# Side-chain changes in a nanobody against BUD31 homolog

The nanobody covered a largely helical surface of Protein BUD31 homolog, where exposed hydrophobic side chains lay among acidic and basic ones. All structures here were computed, and every verdict on binding came from evaluating those models rather than from measurement.

Target sequence: MPKVRRSRKPPPDGWELIEPTLEELEQKMREAETEPHEGKRITESLWPIFKIHHQKSRYIYDLFYRRKAISRELYDYCLKEKIADANLIAKWKKSGYENLCCLRCIQTRDTNFGTNCICRVPKSKLEEGRIVECVHCGCRGCSG

Starting nanobody: EVQLVESGGGLVQAGGSLRLSCVASGITIIYRLMAWYRQPPGNERDWVATIFGTNTNYADSVKGRFTVSRDNAKNTLYLQMNSLEPEDTATYYCWDYLNDIWGQGTLVTVSS

Computed backbone of the complex, before any changes:
């Protein structure tokens, strides 16, 4: 009798605690994708996309690893459903990458010299007063 | 625009109690990860308490004395501080994790 297939299984316990924040981030993503780009450089028009991707992943990472406020089941669900980026989270667990803004900043094929994005340069190695902007998310540095 | 406004600070004698309030605007605090921090004079901000749903966590120095809670209808976060000690003297801030937004703080002074 039931010919209708469910599109996905029910979320694990605790979903109701994280869903509102995730929905807010999705709404910000939708707004960023439809925002007029008049007067903006093309990289600036993409900054919110990378920033929100980071925020979604960081939220889940912090809740699970740092605050221990969600179950492993709910955490795994977020990874399986691509709500959080498992590859980015794996990098955050490595020394020197705890605050990595996105994976593209360490993909050398995206640079002329096979080096990481300027946002990966520690502030102690920059000329005094130099301000850097990540080409992907606009951050001022993510190496620490 | 997200704003957090703390209130309820003041001068209190050791052993006393205070309840701090943090009124939020531009966000709805239900189910949001929020925290209280404090900055003692001349020191860095120290974490005090975090609330997420029914999950609450406290710094060891305040466990059993402080309670974080919220009133969803008033969109307000509370910190109930009991058995206050001079070491609790600080400016207290509420914090919204998602937007990394702080209030302006409310000063609590605990006298001997």
């Amino acid at each position: 009798m039931p010919k209708v297939r469910r599109s996905r299984k029910p979320p694990p316990d605790g979903w109701e605690l994280i869903e509102p924040t995730l929905e807010e981030l999705e709404q910000k993503m939708r707004e960023a994708e439809t925002e007029p780009h008049e007067g903006k450089r093309i990289t600036e028009s993409l900054w919110p996309i990378f920033k929100i991707h980071h925020q979604k992943s960081r939220y889940i990472y912090d809740l699970f690893y740092r605050r221990k406020a969600i179950s492993r089941e709910l955490y795994d669900y977020c990874l399986k459903e691509k709500i959080a980026d498992a590859n980015l989270i794996a990098k955050w667990k490595k020394s020197g990458y705890e605050n990595l803004c996105c994976l593209r900043c360490i993909q050398t094929r995206d640079t002329n010299f096979g080096t990481n994005c300027i946002c990966r340069v520690p502030k102690s190695k920059l000329e005094e007063g130099r301000i850097v902007e990540c080409v992907h998310c606009g951050c001022r540095g993510c190496s620490g | 625009e997200v704003q957090l406004v703390e209130s309820g600070g003041g001068l209190v004698q050791a052993g006393g109690s205070l309840r701090l309030s943090c009124v939020a605007s531009g966000i709805t605090i239900i189910y949001r990860l929020m925290a209280w921090y404090r900055q003692p004079p001349g020191n860095e901000r120290d974490w005090v308490a975090t609330i997420f749903g029914t999950n609450t966590n406290y710094a060891d120095s305040v466990k059993g004395r402080f309670t974080v809670s919220r009133d969803n209808a008033k969109n307000t976060l509370y910190l109930q501080m009991n058995s206050l000690e001079p070491e609790d003297t600080a400016t207290y801030y509420c914090w919204d994790y998602l937007n990394d937004i702080w209030g302006q703080g409310t000063l609590v002074t605990v006298s001997s």

Residues are numbered sequentially along each chain, not by an antibody scheme. In the starting model, the binder's CDR1 placed Tyr31 against target Leu17, Arg32 in a salt bridge with Glu24, and Leu33 against Leu63 and Arg67. CDR2 contributed Thr50, hydrogen-bonded to target Arg67, and Phe52, resting on a hydrophobic patch. In CDR3, Tyr97 met target Arg58, Tyr59 and Asp62, Leu98 lay against Thr21, Glu24 and Leu25, and Asn99 reached Lys28.

Each design added one mutation to the baseline, meaning the best design up to that point.

## CDR2 and the CDR1 salt bridge

Predicted binding affinity following p.Asn57His turned out lower than that of the starting nanobody. Binder Asn57, in CDR2, had only grazed target Arg67, and the histidine variant could not be placed on the target reliably. A bulkier ring may have been awkward beside the arginine, but so marginal a contact did little to explain the loss.

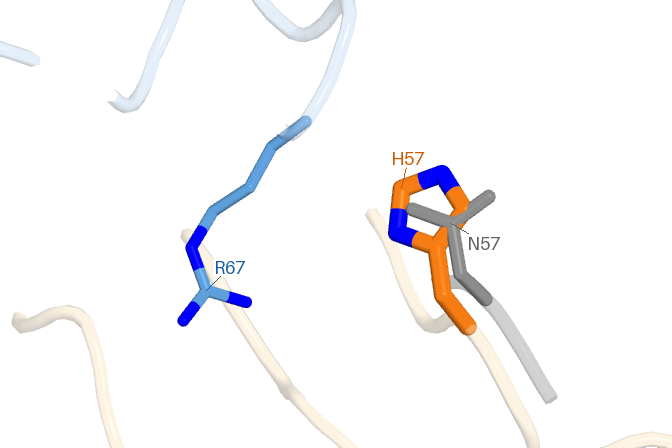
The p.Asn57His site beside target Arg67, with the old side chain in gray, the new one in orange and target residues in blue. Here and below, any dashes link polar atoms that lie close in one sampled model; the text goes by what most predictions agree on, which may be fewer bonds.

Introducing p.Arg32Lys brought a decline in predicted binding. Both arginine and lysine at this CDR1 position formed a salt bridge with target Glu24, so the charge pairing survived. Arginine's flat guanidinium group offers more hydrogen-bonding directions than lysine's amine, which may have mattered, although the contacts showed no such difference.

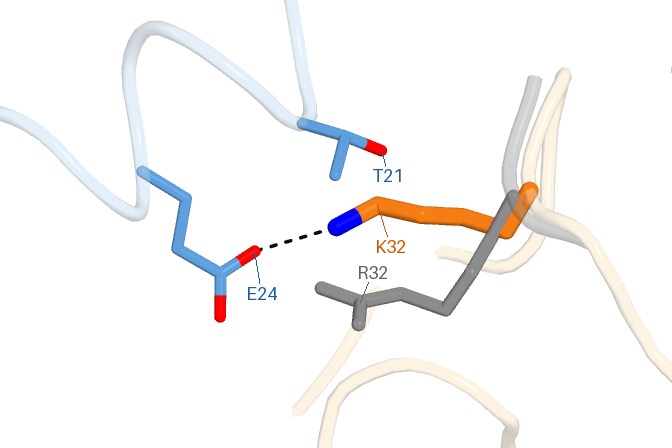
The p.Arg32Lys site with target Thr21 and Glu24.

In the models, p.Phe52Tyr appeared to compromise binding severely. Binder Phe52 had nestled among target Leu17, Ile18, Leu63 and Ala69, whereas the tyrosine variant had no dependable docked arrangement. Tyrosine adds only a hydroxyl, but that group needs both room and a polar partner, and this nonpolar patch may have offered neither. The starting nanobody remained the baseline.

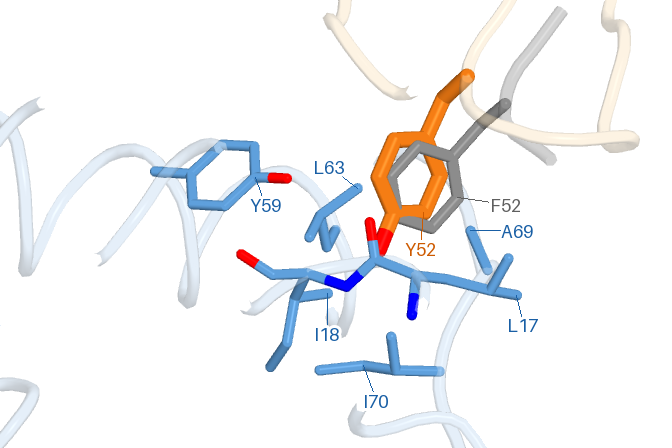
The p.Phe52Tyr site with target Leu17, Ile18, Tyr59, Leu63, Ala69 and Ile70.

## Along the helix from Leu17 to Lys28

For predicted binding to the target, p.Asn99Tyr was favorable. Binder Asn99, in CDR3, had hydrogen-bonded to target Lys28. Tyrosine instead hydrogen-bonded to Glu24 and lay against both Glu24 and Lys28. These charged residues have nonpolar stems, so a ring that covered them while keeping a polar group available plausibly suited the site. Binder Thr50 lost its hydrogen bond to target Arg67, yet the design came out ahead and became the baseline.

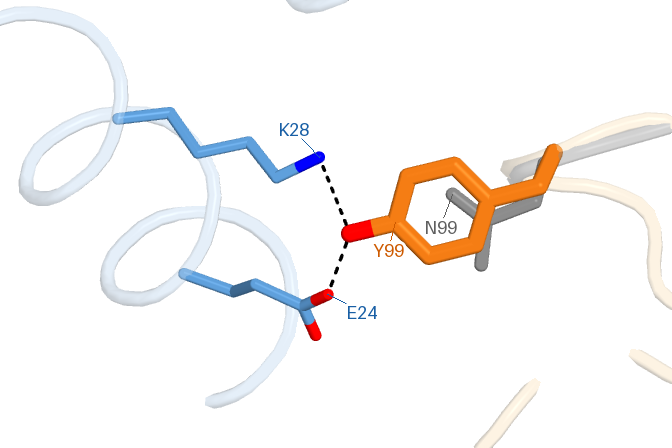
The p.Asn99Tyr site with target Glu24 and Lys28.

With p.Tyr31Arg, the binder's modelled hold on the target loosened. Tyr31 in CDR1 had rested against target Leu17. Arginine kept that contact and added a hydrogen bond to the backbone of Glu16, but binder Phe52 lost touch with target Ile18. The new bond apparently did not make up for removing an aromatic ring and disturbing the neighboring hydrophobic contact.

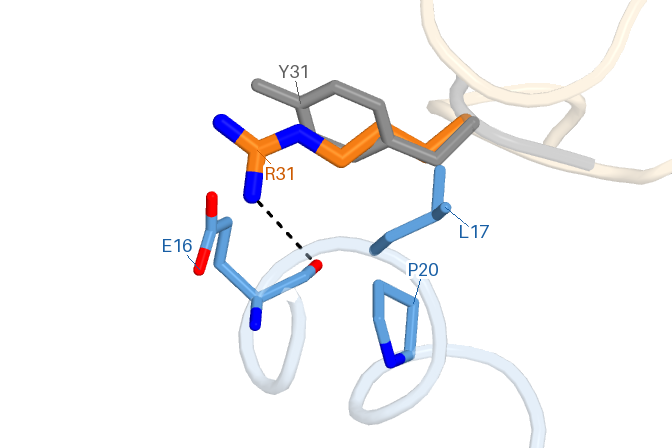
The p.Tyr31Arg site with target Glu16, Leu17 and Pro20.

Predicted affinity following p.Arg32Lys, now made on the Tyr99 baseline, turned out much lower. Once again lysine preserved the salt bridge to target Glu24, and the contacts did not account for the drop. The same direction on two backgrounds suggested that the position needed arginine's shape or reach as well as its charge.

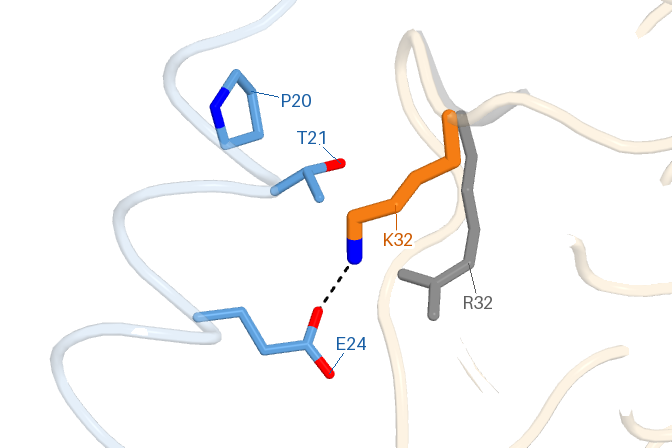
The p.Arg32Lys site on the Tyr99 background, with target Pro20, Thr21 and Glu24.

Introducing p.Tyr99Lys gave weaker predicted binding. Lysine formed a salt bridge with target Glu24, but it gave up the ring's packing and brought a positive charge close to target Lys28. Elsewhere, binder Thr50 regained its hydrogen bond to target Arg67 and leaned against it, while binder Asn55 picked up the Ala69 contact that Phe52 lost. Repulsion and lost packing probably outweighed the gains, a hazard where opposite charges sit a helical turn apart.

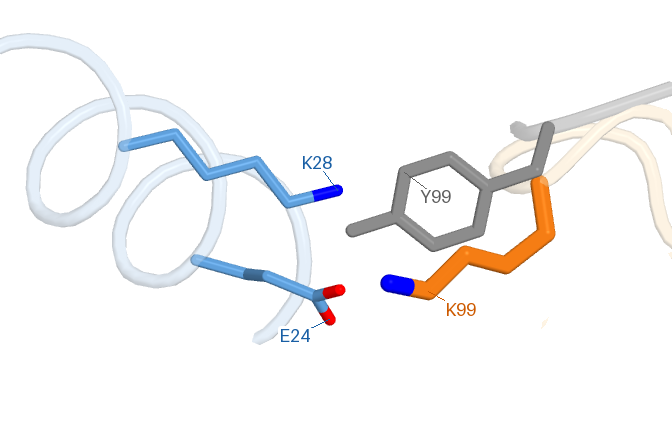
The p.Tyr99Lys site with target Glu24 and Lys28.

## The hydrophobic patch and the Glu24–Lys28 pair

By computation, p.Phe52Leu appeared to weaken binding greatly. Binder Phe52 had fitted closely against target Leu17, Ile18, Leu63 and Ala69, while leucine only skimmed Leu17, Tyr59, Leu63 and Ala69. Hydrophobic character alone was evidently insufficient. Together with the tyrosine result, this suggested a site that suited a broad ring without a polar tip.

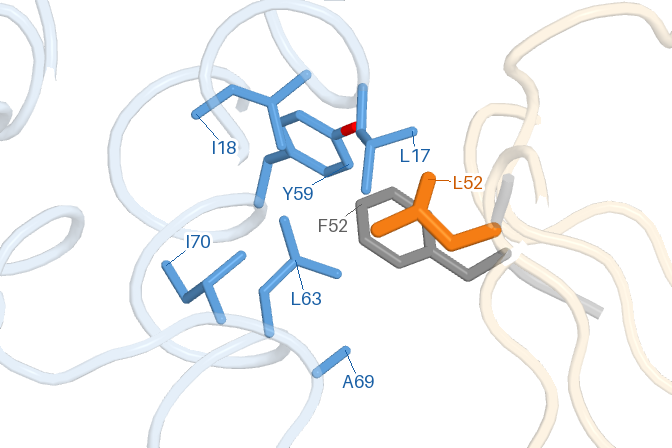
The p.Phe52Leu site with target Leu17, Ile18, Tyr59, Leu63, Ala69 and Ile70.

The predicted effect of p.Tyr99His on binding was strongly unfavorable. Histidine hydrogen-bonded to both target Glu24 and Lys28, and the bond between binder Thr50 and target Arg67 returned. However, the smaller ring no longer lay against the two side chains as tyrosine had. Exposed hydrogen bonds compete with water, so they may have been poor compensation for that cover.

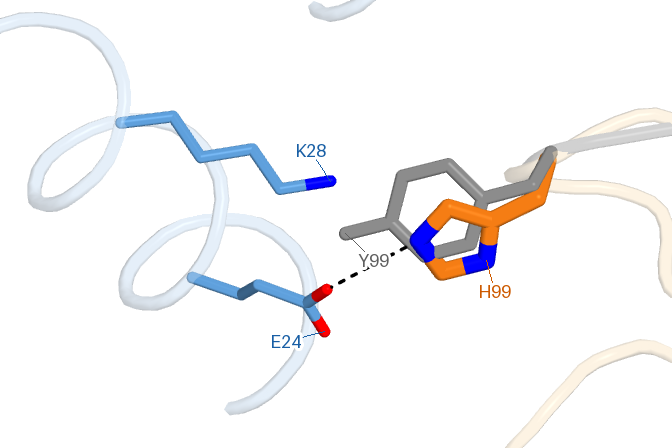
The p.Tyr99His site with target Glu24 and Lys28.

With p.Tyr99Phe, the predicted grip on the target slackened sharply. Phenylalanine kept the ring but lacked the hydroxyl available for bonding to target Glu24, and the model settled on no trustworthy binding mode. Across asparagine, lysine, histidine and phenylalanine, the simplest inference was that binder position 99 benefited from a large ring and a hydrogen-bonding group together.

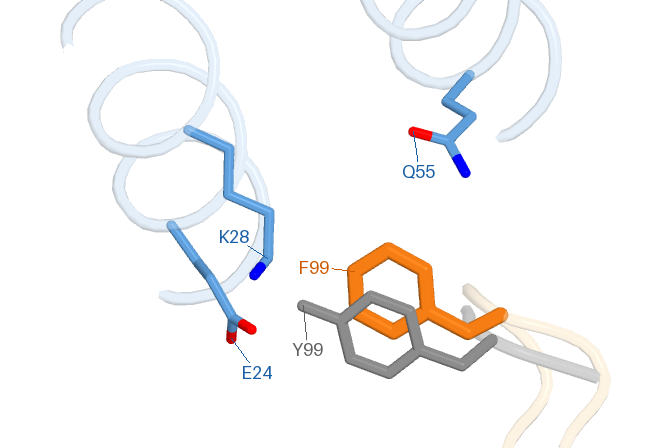
The p.Tyr99Phe site with target Glu24, Lys28 and Gln55.

Computed affinity following p.Gly53Phe turned out far lower. Binder Gly53, next to Phe52 in CDR2, had only brushed target Leu17, and the variant's placement was too uncertain to read contacts from. The large side chain may have crowded the patch, or the loop may have needed backbone angles that glycine adopts most easily. The baseline still carried only p.Asn99Tyr.

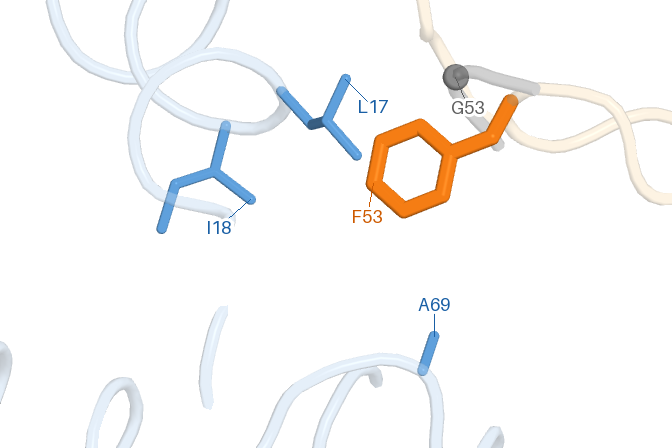
The p.Gly53Phe site with target Leu17, Ile18 and Ala69.

## Arg66, Arg67 and the surrounding surface

Introducing p.Leu33Glu produced an improvement in predicted binding. Binder Leu33, in CDR1, had lain against target Arg67 without answering its charge. Glutamate kept that packing and formed salt bridges with both Arg66 and Arg67, a natural match for adjacent positive side chains.

The binder also shifted on the target. Its Ile27 came against target Glu24, and its Thr28 against Pro20 and Thr21. In exchange, binder Phe52 left target Leu17 and Ile18, and Tyr97 lost its hydrogen bond to the backbone of Arg58. The gain could therefore have reflected the new seating as well as the salt bridges. This design, with Glu33 and Tyr99, became the baseline.

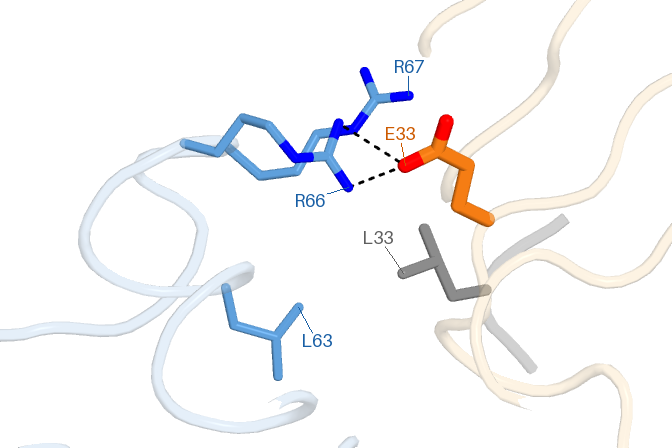
The p.Leu33Glu site with target Leu63, Arg66 and Arg67.

In the prediction, p.Leu98Ser appeared to undermine binding badly. In this baseline, CDR3 Leu98 sat against target Gln55 and Tyr59. The serine variant yielded no reliable complex, so its contacts were unknown. A short polar side chain would probably have left uncovered the surface that leucine had filled.

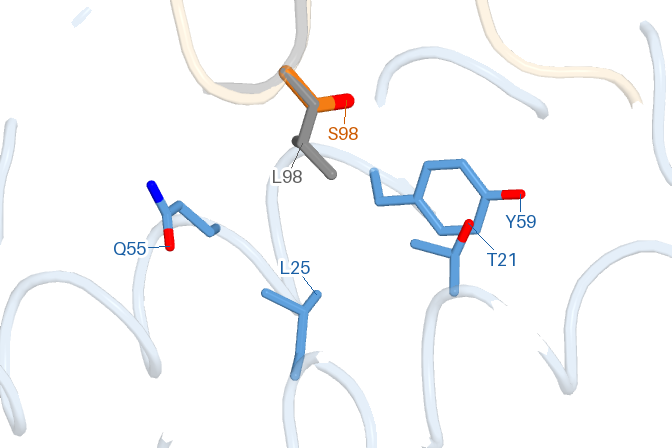
The p.Leu98Ser variant laid onto the baseline's pose, with target Thr21, Leu25, Gln55 and Tyr59.

For modelled binding, p.Ile27Arg was highly unfavorable. Binder Ile27, in CDR1, had pressed against target Glu24. Although opposite in charge to the glutamate, arginine made only glancing contact and formed no salt bridge. Glu24 was already engaged by binder Arg32 and Tyr99, so the mutation may have sacrificed packing for a charge with no free partner.

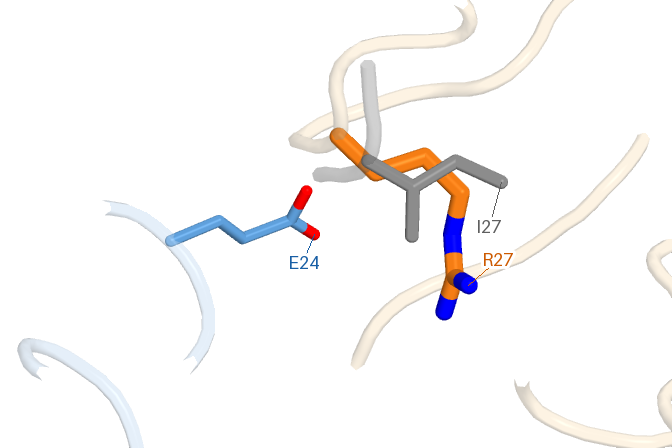
The p.Ile27Arg site with target Glu24.

With p.Phe52Asn, the binder's expected hold on the target weakened. Since the shift, Phe52 had rested on target Leu63, Arg67 and Ala69. Asparagine retained only Arg67, and a new hydrogen bond from the backbone of binder Tyr31 to Arg67 did not make up the difference. The penalty was milder than with tyrosine or leucine, but the baseline differed, so the substitutions could not be compared directly. Each pointed to the value of phenylalanine's nonpolar ring.

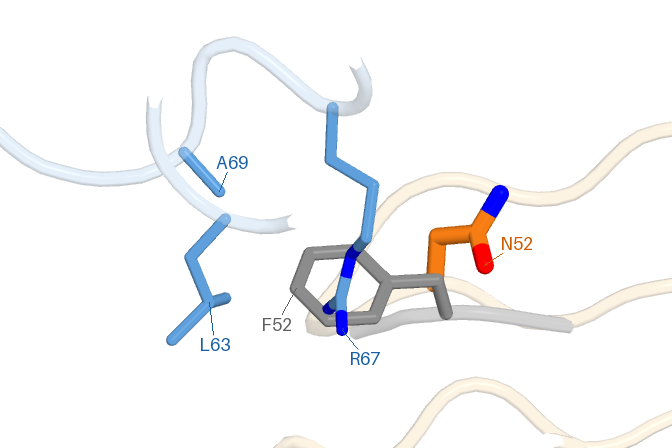
The p.Phe52Asn site with target Leu63, Arg67 and Ala69.

Predicted affinity following p.Ile30Lys turned out lower. Binder Ile30, in CDR1, had lain against target Pro20, whereas lysine lay against Leu17 and found no salt bridge. Binder Tyr99 gained packing with target Glu24, but Tyr31 lost its packing with Ala69 and Arg32 its hydrogen bond to Thr21. A compact hydrophobic side chain seemed better matched to the proline and may have helped position the loop.

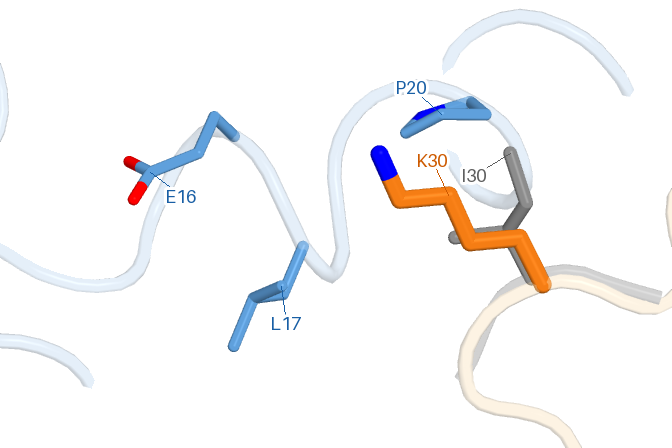
The p.Ile30Lys site with target Glu16, Leu17 and Pro20.

## What the target favored

The best design carried p.Leu33Glu and p.Asn99Tyr. It was predicted to bind far better than the starting nanobody, although its modelled interface was only moderately certain.

Final nanobody: EVQLVESGGGLVQAGGSLRLSCVASGITIIYREMAWYRQPPGNERDWVATIFGTNTNYADSVKGRFTVSRDNAKNTLYLQMNSLEPEDTATYYCWDYLYDIWGQGTLVTVSS

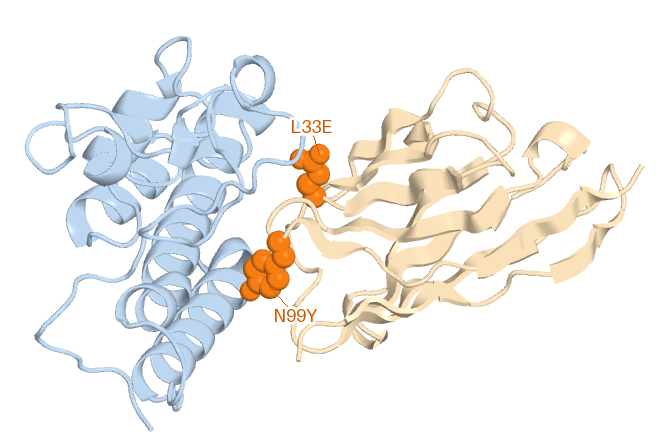
The whole final complex, with the target in pale blue, the binder in pale orange and the side chains that differ from the start as orange spheres.

The predictions favored an acidic side chain at binder position 33, facing target Arg66 and Arg67. Around target Glu24, they favored arginine at 32, which also bonded to Thr21, and tyrosine at 99, which bonded to Glu24 while covering Leu25 and Lys28.

They also favored keeping the binder's nonpolar cover: Phe52 against target Leu63, Arg67 and Ala69, Tyr31 against Leu17, Ile18, Leu63 and Ala69, Leu98 against Gln55 and Tyr59, Ile30 against Pro20, and Ile27 against Glu24. Binder Tyr97 bonded to target Asp62 and the backbones of Gly26 and Thr28 to Lys28 and Glu24 respectively, but none of these was varied.

The models argued against lysine at 32, positive charge at 27, 30, 31 or 99, bulk at 53, histidine at 57, a small polar residue at 98, and a hydroxyl or smaller side chain at 52. At 99, they disfavored giving up either the large ring or its hydroxyl. Added polar bonds generally did not pay when they cost close packing, and the charge that the predictions rewarded kept its packing while finding oppositely charged partners.